# A nanobody against nucleoid-associated protein SAMN05421813_10843

The nanobody covers a patch of the bacterial nucleoid-associated protein SAMN05421813_10843 where a β-strand runs beside helices. The strand offers backbone hydrogen bonds, while the helices present a mix of hydrophobic and charged side chains.

Target sequence: MFDKLLQAQQMAEEIKKRLDNVSVSAEVEGGKISITSTANKRITGISIDPELLGSADQEELEELLVTAINKVLEHAENVSQTEMQAATRDMMGGLGGLFGNK

Starting nanobody: QVQLVESGGGLVQPGGSLRLSCAASGFTFDYYMMNWVRQPPGKGLEWVSDIEVEEGWRTYADSVEGRFTIIRDNDKKMVYLQMTSLKTEDTAVYYCARGALGYGSRFDVSGYDYEGQGTQVTVSS

Co-folded model of the target and the binder:
Amino acid sequence: MFDKLLQAQQMAEEIKKRLDNVSVSAEVEGGKISITSTANKRITGISIDPELLGSADQEELEELLVTAINKVLEHAENVSQTEMQAATRDMMGGLGGLFGNK
Amino acid sequence: QVQLVESGGGLVQPGGSLRLSCAASGFTFDYYMMNWVRQPPGKGLEWVSDIEVEEGWRTYADSVEGRFTIIRDNDKKMVYLQMTSLKTEDTAVYYCARGALGYGSRFDVSGYDYEGQGTQVTVSS
Repeated sequence: MFDKLLQAQQMAEEIKKRLDNVSVSAEVEGGKISITSTANKRITGISIDPELLGSADQEELEELLVTAINKVLEHAENVSQTEMQAATRDMMGGLGGLFGNK
Repeated sequence: QVQLVESGGGLVQPGGSLRLSCAASGFTFDYYMMNWVRQPPGKGLEWVSDIEVEEGWRTYADSVEGRFTIIRDNDKKMVYLQMTSLKTEDTAVYYCARGALGYGSRFDVSGYDYEGQGTQVTVSS
């Protein structure tokens, strides 16, 4: 039991470190605004097309940024969940083989 | 029959640019996440980038972020990899891969579907 808790903690730590090395992005306005984040939801970059800077008023730009940021955070969450599910499936597949289950 | 045909590789100097193409057929292209994976000389496969079914959602390995852009065109059933600021460590055979259902991850690319021969990219002075 203690060994399984330690293995689970080590796996969670490894996945977290791997997700720090994954960049996710999302776009709005046809790519004129792009936000980059790690899969652990640390924003690492914002890109805004200069034409949009010249044409959008402040309120419009702020609303577009909120939308793009929320979109990239959703993407980061989905990537994190996908990688956690894949890791869990591998663990259950190994256990299933030992117990003759599914 | 699933087919993925990579092209656009070549010899380029450091700092240069290339655009790789992947032509897909034999499956419902719009339903699958698409990936680029590369194999450097004498090394195993390493994941480079993917693009979700929803346009505009893209993921990159940290080593290529800011330099590479993955693009999909669902009408033409094409995936592209726009590479800029190329480095010698980008030298590899590049493969287009379809996302694997239920297996594999960005950290274990053995679960992806590979059907093509790949396209060689060589970055050298």

All structures and binding outcomes here are computed predictions, and none has been measured. Residues are numbered sequentially along each chain, without an antibody numbering scheme. Mutations are always in the binder, and each variant is compared with the reference, the best design up to that point.

## The strand edge and the surrounding loops

What does T59W do, just past CDR2? It is predicted to weaken binding severely. Thr59 rests against target Val24 and hydrogen-bonds to target His75, whereas the variant has no reliable docking position. Tryptophan is probably too bulky here, and it lacks threonine's hydroxyl.

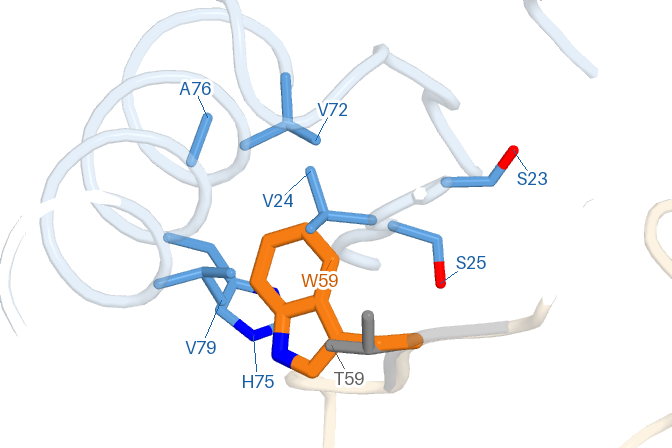
T59W is overlaid on the reference pose, with the old side chain gray, the new one orange and target residues, including Val24 and His75, blue. Each close-up shows one of several predicted models, with close polar atoms joined by dashes; only those that persist from model to model count as bonds in the text.

How does Y31D in CDR1 fare together with L101E and V109A in CDR3? Predicted affinity is higher, and this variant becomes the reference. None of these positions steadily touches the target, before or after. Elsewhere, binder Tyr103 meets target Gln85 and replaces binder Gly102 in a backbone hydrogen bond to target Arg89, while binder Arg58 and Thr59 lose contact with target Ser25 and Val24, respectively. The benefit may be indirect, through loop shape or charge, and no single mutation can claim it.

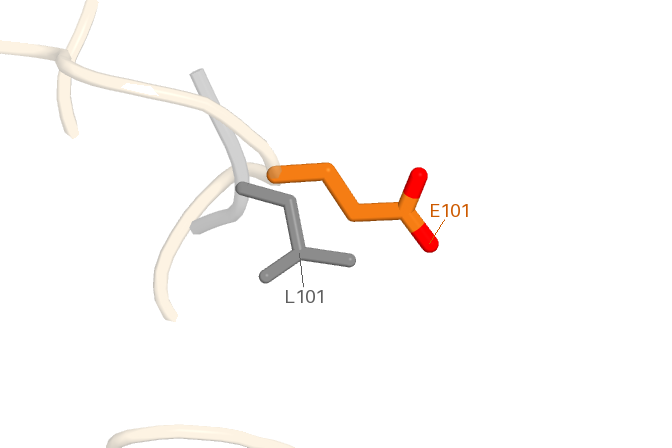
L101E is shown, with no target residue near enough to draw.

What follows from S110P in CDR3? Predicted affinity is far lower. Ser110 has no stable target contact, yet with proline the binder cannot be placed with confidence. Contacts do not explain this, though proline may restrict the loop's backbone.

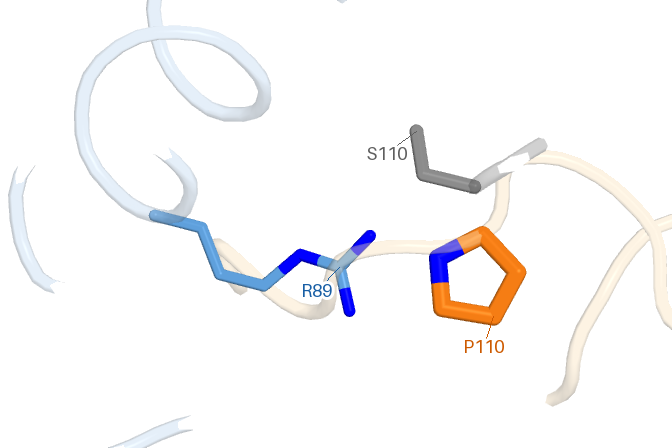
S110P is overlaid on the reference pose with target Arg89.

## CDR3 and the helical face

How does R106N affect the complex? It is predicted to diminish binding sharply. Arg106 holds target Glu83 through a salt bridge and a backbone hydrogen bond, and the variant yields no convincing complex. Short, neutral asparagine cannot supply that charge pairing, a likely cause of the loss.

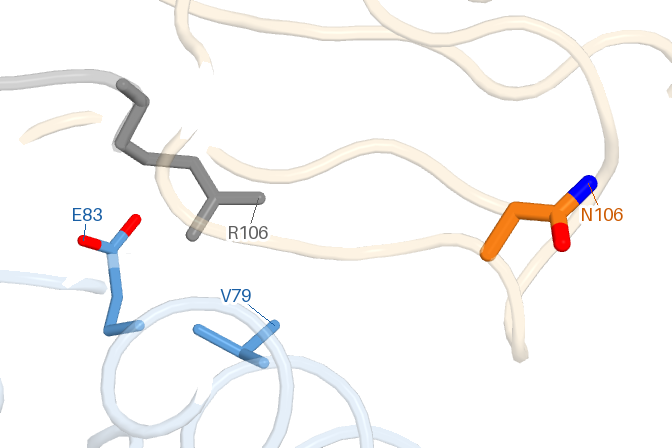
R106N is overlaid on the reference pose beside target Val79 and Glu83.

What happens when R58A, at the end of CDR2, joins G104L and S105G? Modelled binding is much weaker, with no dependable pose. In the reference, Arg58 grazes target Ser23 and His75, Gly104 skims the helical face, and Ser105 hydrogen-bonds to target Glu83. Leucine may crowd the helix and glycine removes a hydroxyl, but the effects cannot be separated.

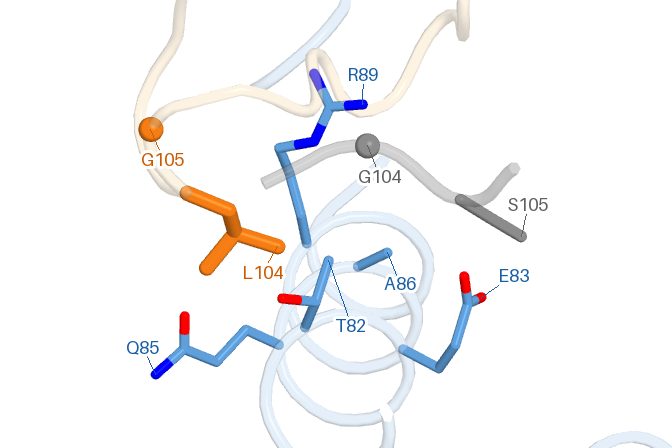
G104L and S105G are overlaid on the reference pose near target Thr82, Glu83, Ala86 and Arg89.

What about Y103F, F107V and S110K together? They are predicted to weaken binding greatly. Tyr103 contacts target Gln85 and Arg89, Phe107 lies against target Arg18, Val22 and Glu83, and Ser110 has no lasting partner. The variant fails to dock reliably. Valine may be too small to replace the ring, although either accompanying mutation could contribute.

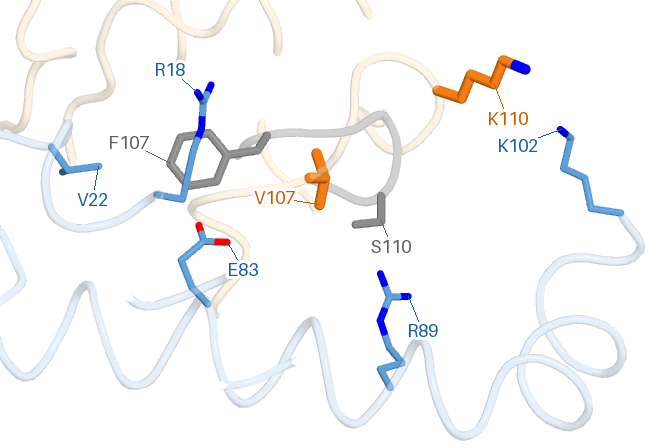
F107V and S110K are overlaid on the reference pose with target Arg18, Val22, Glu83 and Arg89.

What does A109V, a return to the starting residue, do? It is predicted to boost binding and is carried forward. Neither side chain steadily touches the target, but binder Arg106 now settles against target Val79 and Glu83, and binder Tyr103 trades its backbone hydrogen bond to target Arg89 for packing. Branched valine may support the loop's shape, which suggests that the earlier gain comes from Y31D, L101E or both.

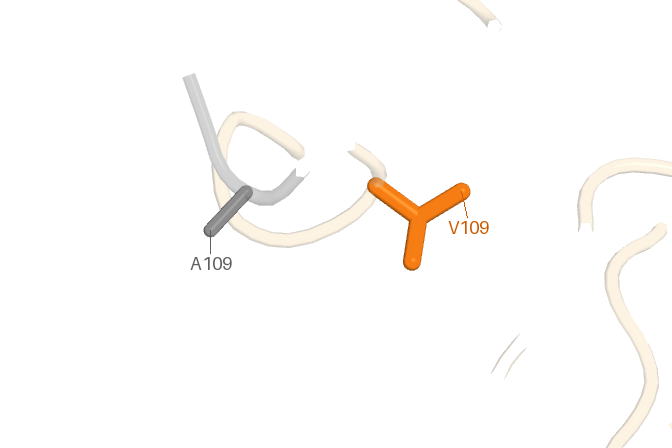
A109V is shown, with no target residue within drawing range.

How does S105R compare? Predicted affinity is lower, so serine stays. Its hydrogen bond to target Glu83 gives way to a glancing contact, and binder Tyr103 no longer leans on target Arg89. Arginine's charge complements glutamate, but its length seems a poor match for this spot.

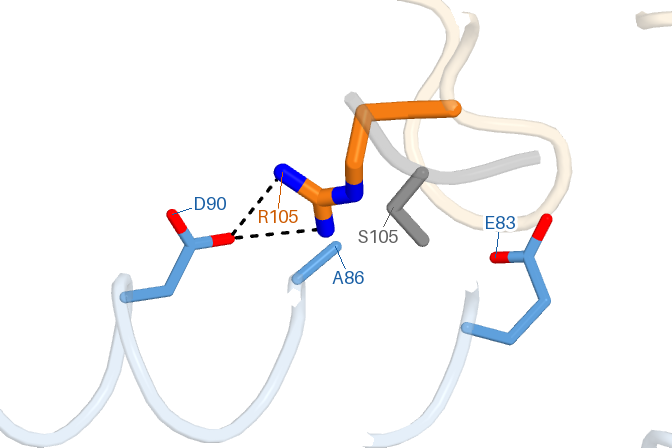
S105R is shown with target Glu83, Ala86 and Asp90.

## CDR2 and the interface rim

What is the effect of R58N? It is predicted to diminish binding, and the reference stands. Here Arg58 only brushes the target's strand and His75, while Asn58 gains a backbone-to-backbone hydrogen bond with target Ser25. However, binder Arg106 loses packing against target Glu83, as does binder Phe107 against target Ile15 and Leu19. Those distant losses appear to outweigh the local gain.

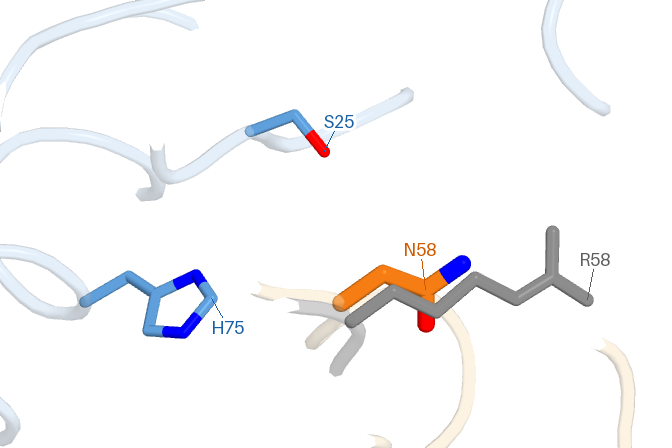
R58N is shown beside target Ser25 and His75.

Does Y103W in CDR3 alter the picture? Predicted affinity is essentially unchanged, and tyrosine is kept. Either ring lies against target Arg89, so both aromatics seem to do the same job. An added contact between binder Glu65 and target Thr36 brings no clear advantage.

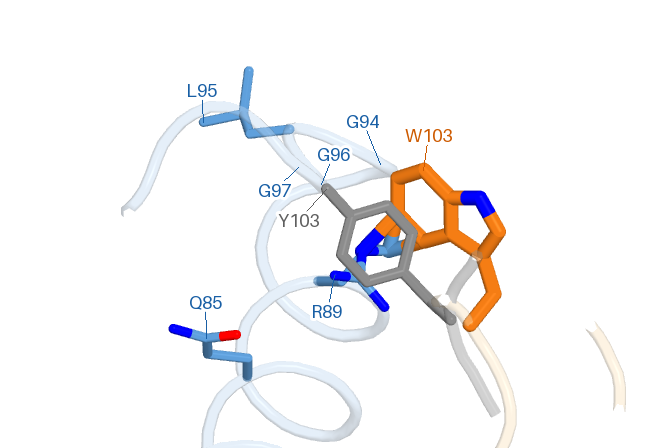
Y103W is shown with target Gln85, Arg89 and Gly94 through Gly97.

What does W57N do in CDR2? It is predicted to strengthen binding and enters the reference. Trp57 spreads across target Glu74, His75 and Asn78. Asn57 keeps only the His75 contact, while binder Glu55 gains a backbone hydrogen bond to target Lys71. A small polar residue may suit this polar stretch of helix and let the loop settle.

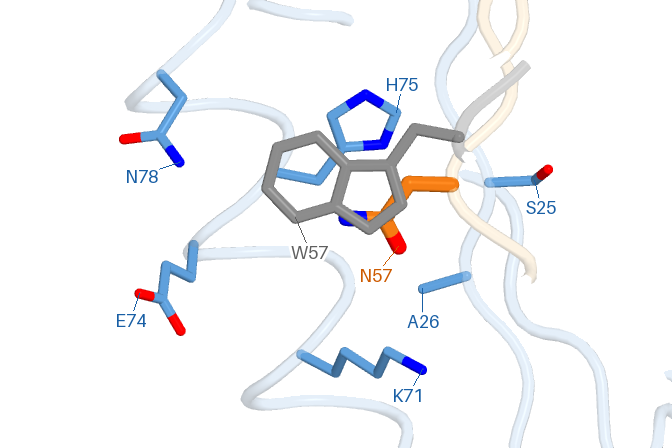
W57N is shown with target residues including Lys71, Glu74, His75 and Asn78.

How does R58N behave next to Asn57? Predicted affinity is much lower. In this reference, Arg58 pairs its backbone with target Ser25 and forms a salt bridge with target Glu27. Asparagine still bonds to Ser25 but gives up the salt bridge. The binder also loses its bond to target Lys71 and some CDR3 packing on target Glu83 and Ile15. The missing charge pair may explain why the same mutation now costs more.

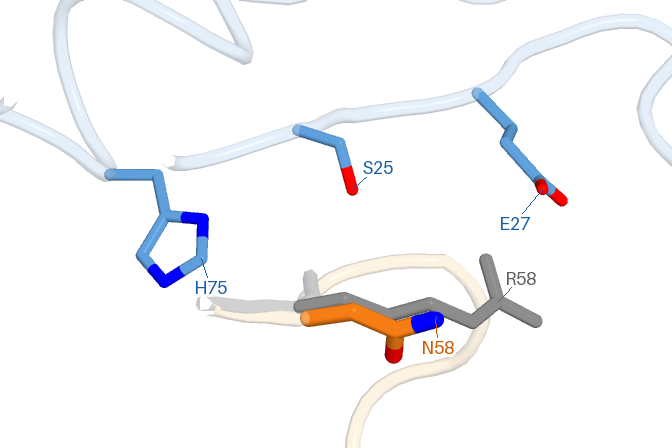
R58N is shown with target Ser25, Glu27 and His75.

## The hydrophobic patch under CDR3

What comes of combining E54R and R58Q in CDR2 with F107P? The set is predicted to weaken binding drastically, and no trustworthy pose emerges. Glu54 only grazes target Lys71, but Arg58 pairs with target Glu27, and Phe107 nestles among target Ile15, Arg18, Leu19, Val22 and Glu83. Removing both the salt bridge and the ring is a plausible cause, though each mutation's share is unknown.

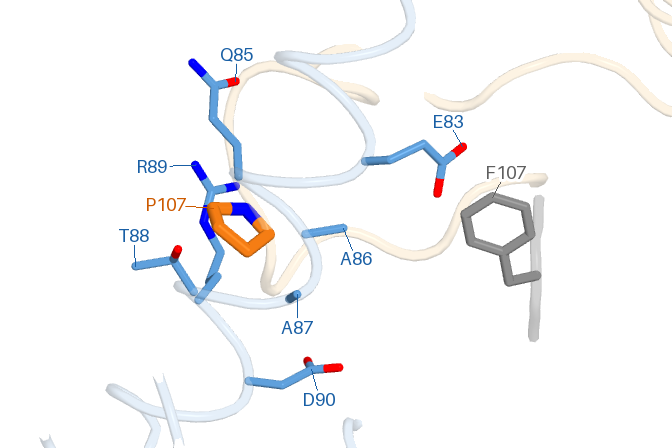
F107P is overlaid on the reference pose with target residues including Glu83, Ala86 and Arg89.

How do the consecutive mutations S105R, R106V and F107Y fare? Computed affinity drops steeply. All the original residues engage target Glu83, and the variant finds no well-defined position. Valine cannot form the salt bridge, and S105R is unfavorable alone, so several penalties may add up.

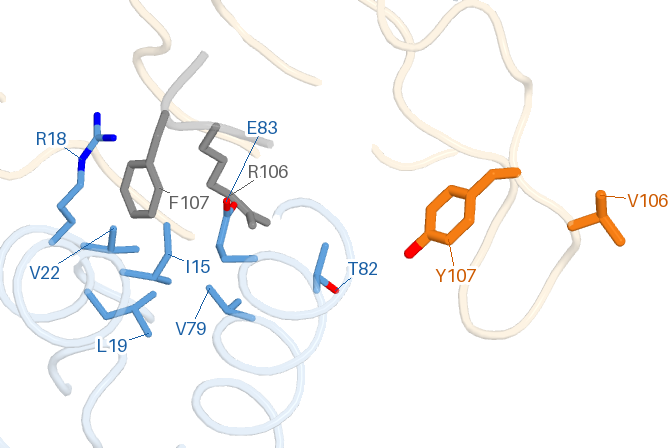
F107Y and R106V are overlaid on the reference pose near target Ile15, Leu19, Val79 and Glu83.

And F107Y on its own? It is predicted to diminish binding greatly. Tyr107 retains contact with target Arg18 and Glu83 but loses the target's hydrophobic Ile15, Leu19 and Val22. Binder Arg106 also stops packing against Glu83. The added hydroxyl is probably hard to bury in this nonpolar patch and displaces the ring.

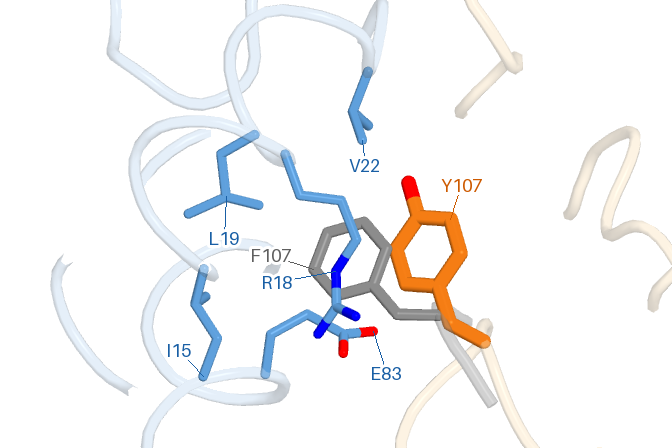
F107Y is shown among target Ile15, Arg18, Leu19, Val22 and Glu83.

What results from G102S, S105H and F107Q? Predicted affinity is far lower, and the binder's placement is uncertain. Gly102 has no persistent target contact, but the other mutations remove the hydroxyl that bonds to target Glu83 and the ring that covers the hydrophobic patch. Polar glutamine is likely a poor fit there, although this variant does not isolate it.

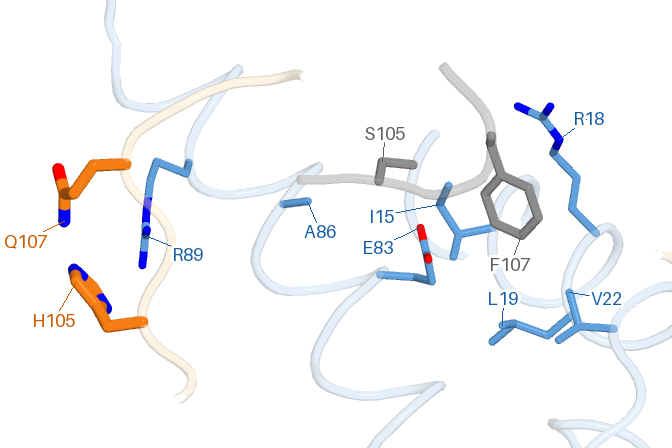
F107Q and S105H are overlaid on the reference pose near target Ile15, Leu19, Val22 and Glu83.

## The whole interface

The best design overall carries Y31D, W57N and L101E. Its predicted affinity is far higher than that of the starting nanobody, and its interface is modelled with moderate confidence.

Final sequence: QVQLVESGGGLVQPGGSLRLSCAASGFTFDDYMMNWVRQPPGKGLEWVSDIEVEEGNRTYADSVEGRFTIIRDNDKKMVYLQMTSLKTEDTAVYYCARGAEGYGSRFDVSGYDYEGQGTQVTVSS

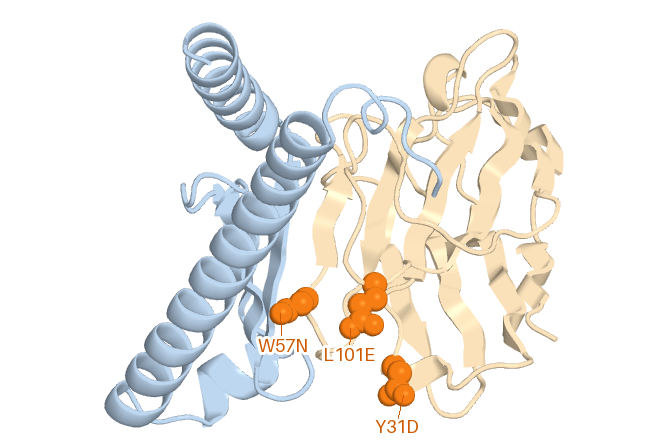
The whole final complex shows the target in pale blue, the binder in pale orange and the side chains that differ from the start as orange spheres.

On the helices, the predictions favor phenylalanine at binder position 107, against target Ile15 and Leu19 and nearby Val22. They also favor arginine at 106 and a small hydrogen-bonding serine at 105, both engaging target Glu83. Either tyrosine or tryptophan at 103 can rest on target Arg89.

Along the strand, the favored binder pairs the backbones of Arg58, Tyr60 and Asp62 with target Ser25, Ser23 and Asn21, and Arg58 adds a salt bridge to target Glu27. Compact, polar Asn57 and Thr59 suit the surface around target His75. Away from direct contact, the predictions prefer binder Val109 and the acidic pair Asp31 and Glu101, which are only tested together.

In the binder, they disfavor bulky residues at 57, 59 and 105, loss of arginine at 58 or 106, proline at 110, and even an added hydroxyl at 107.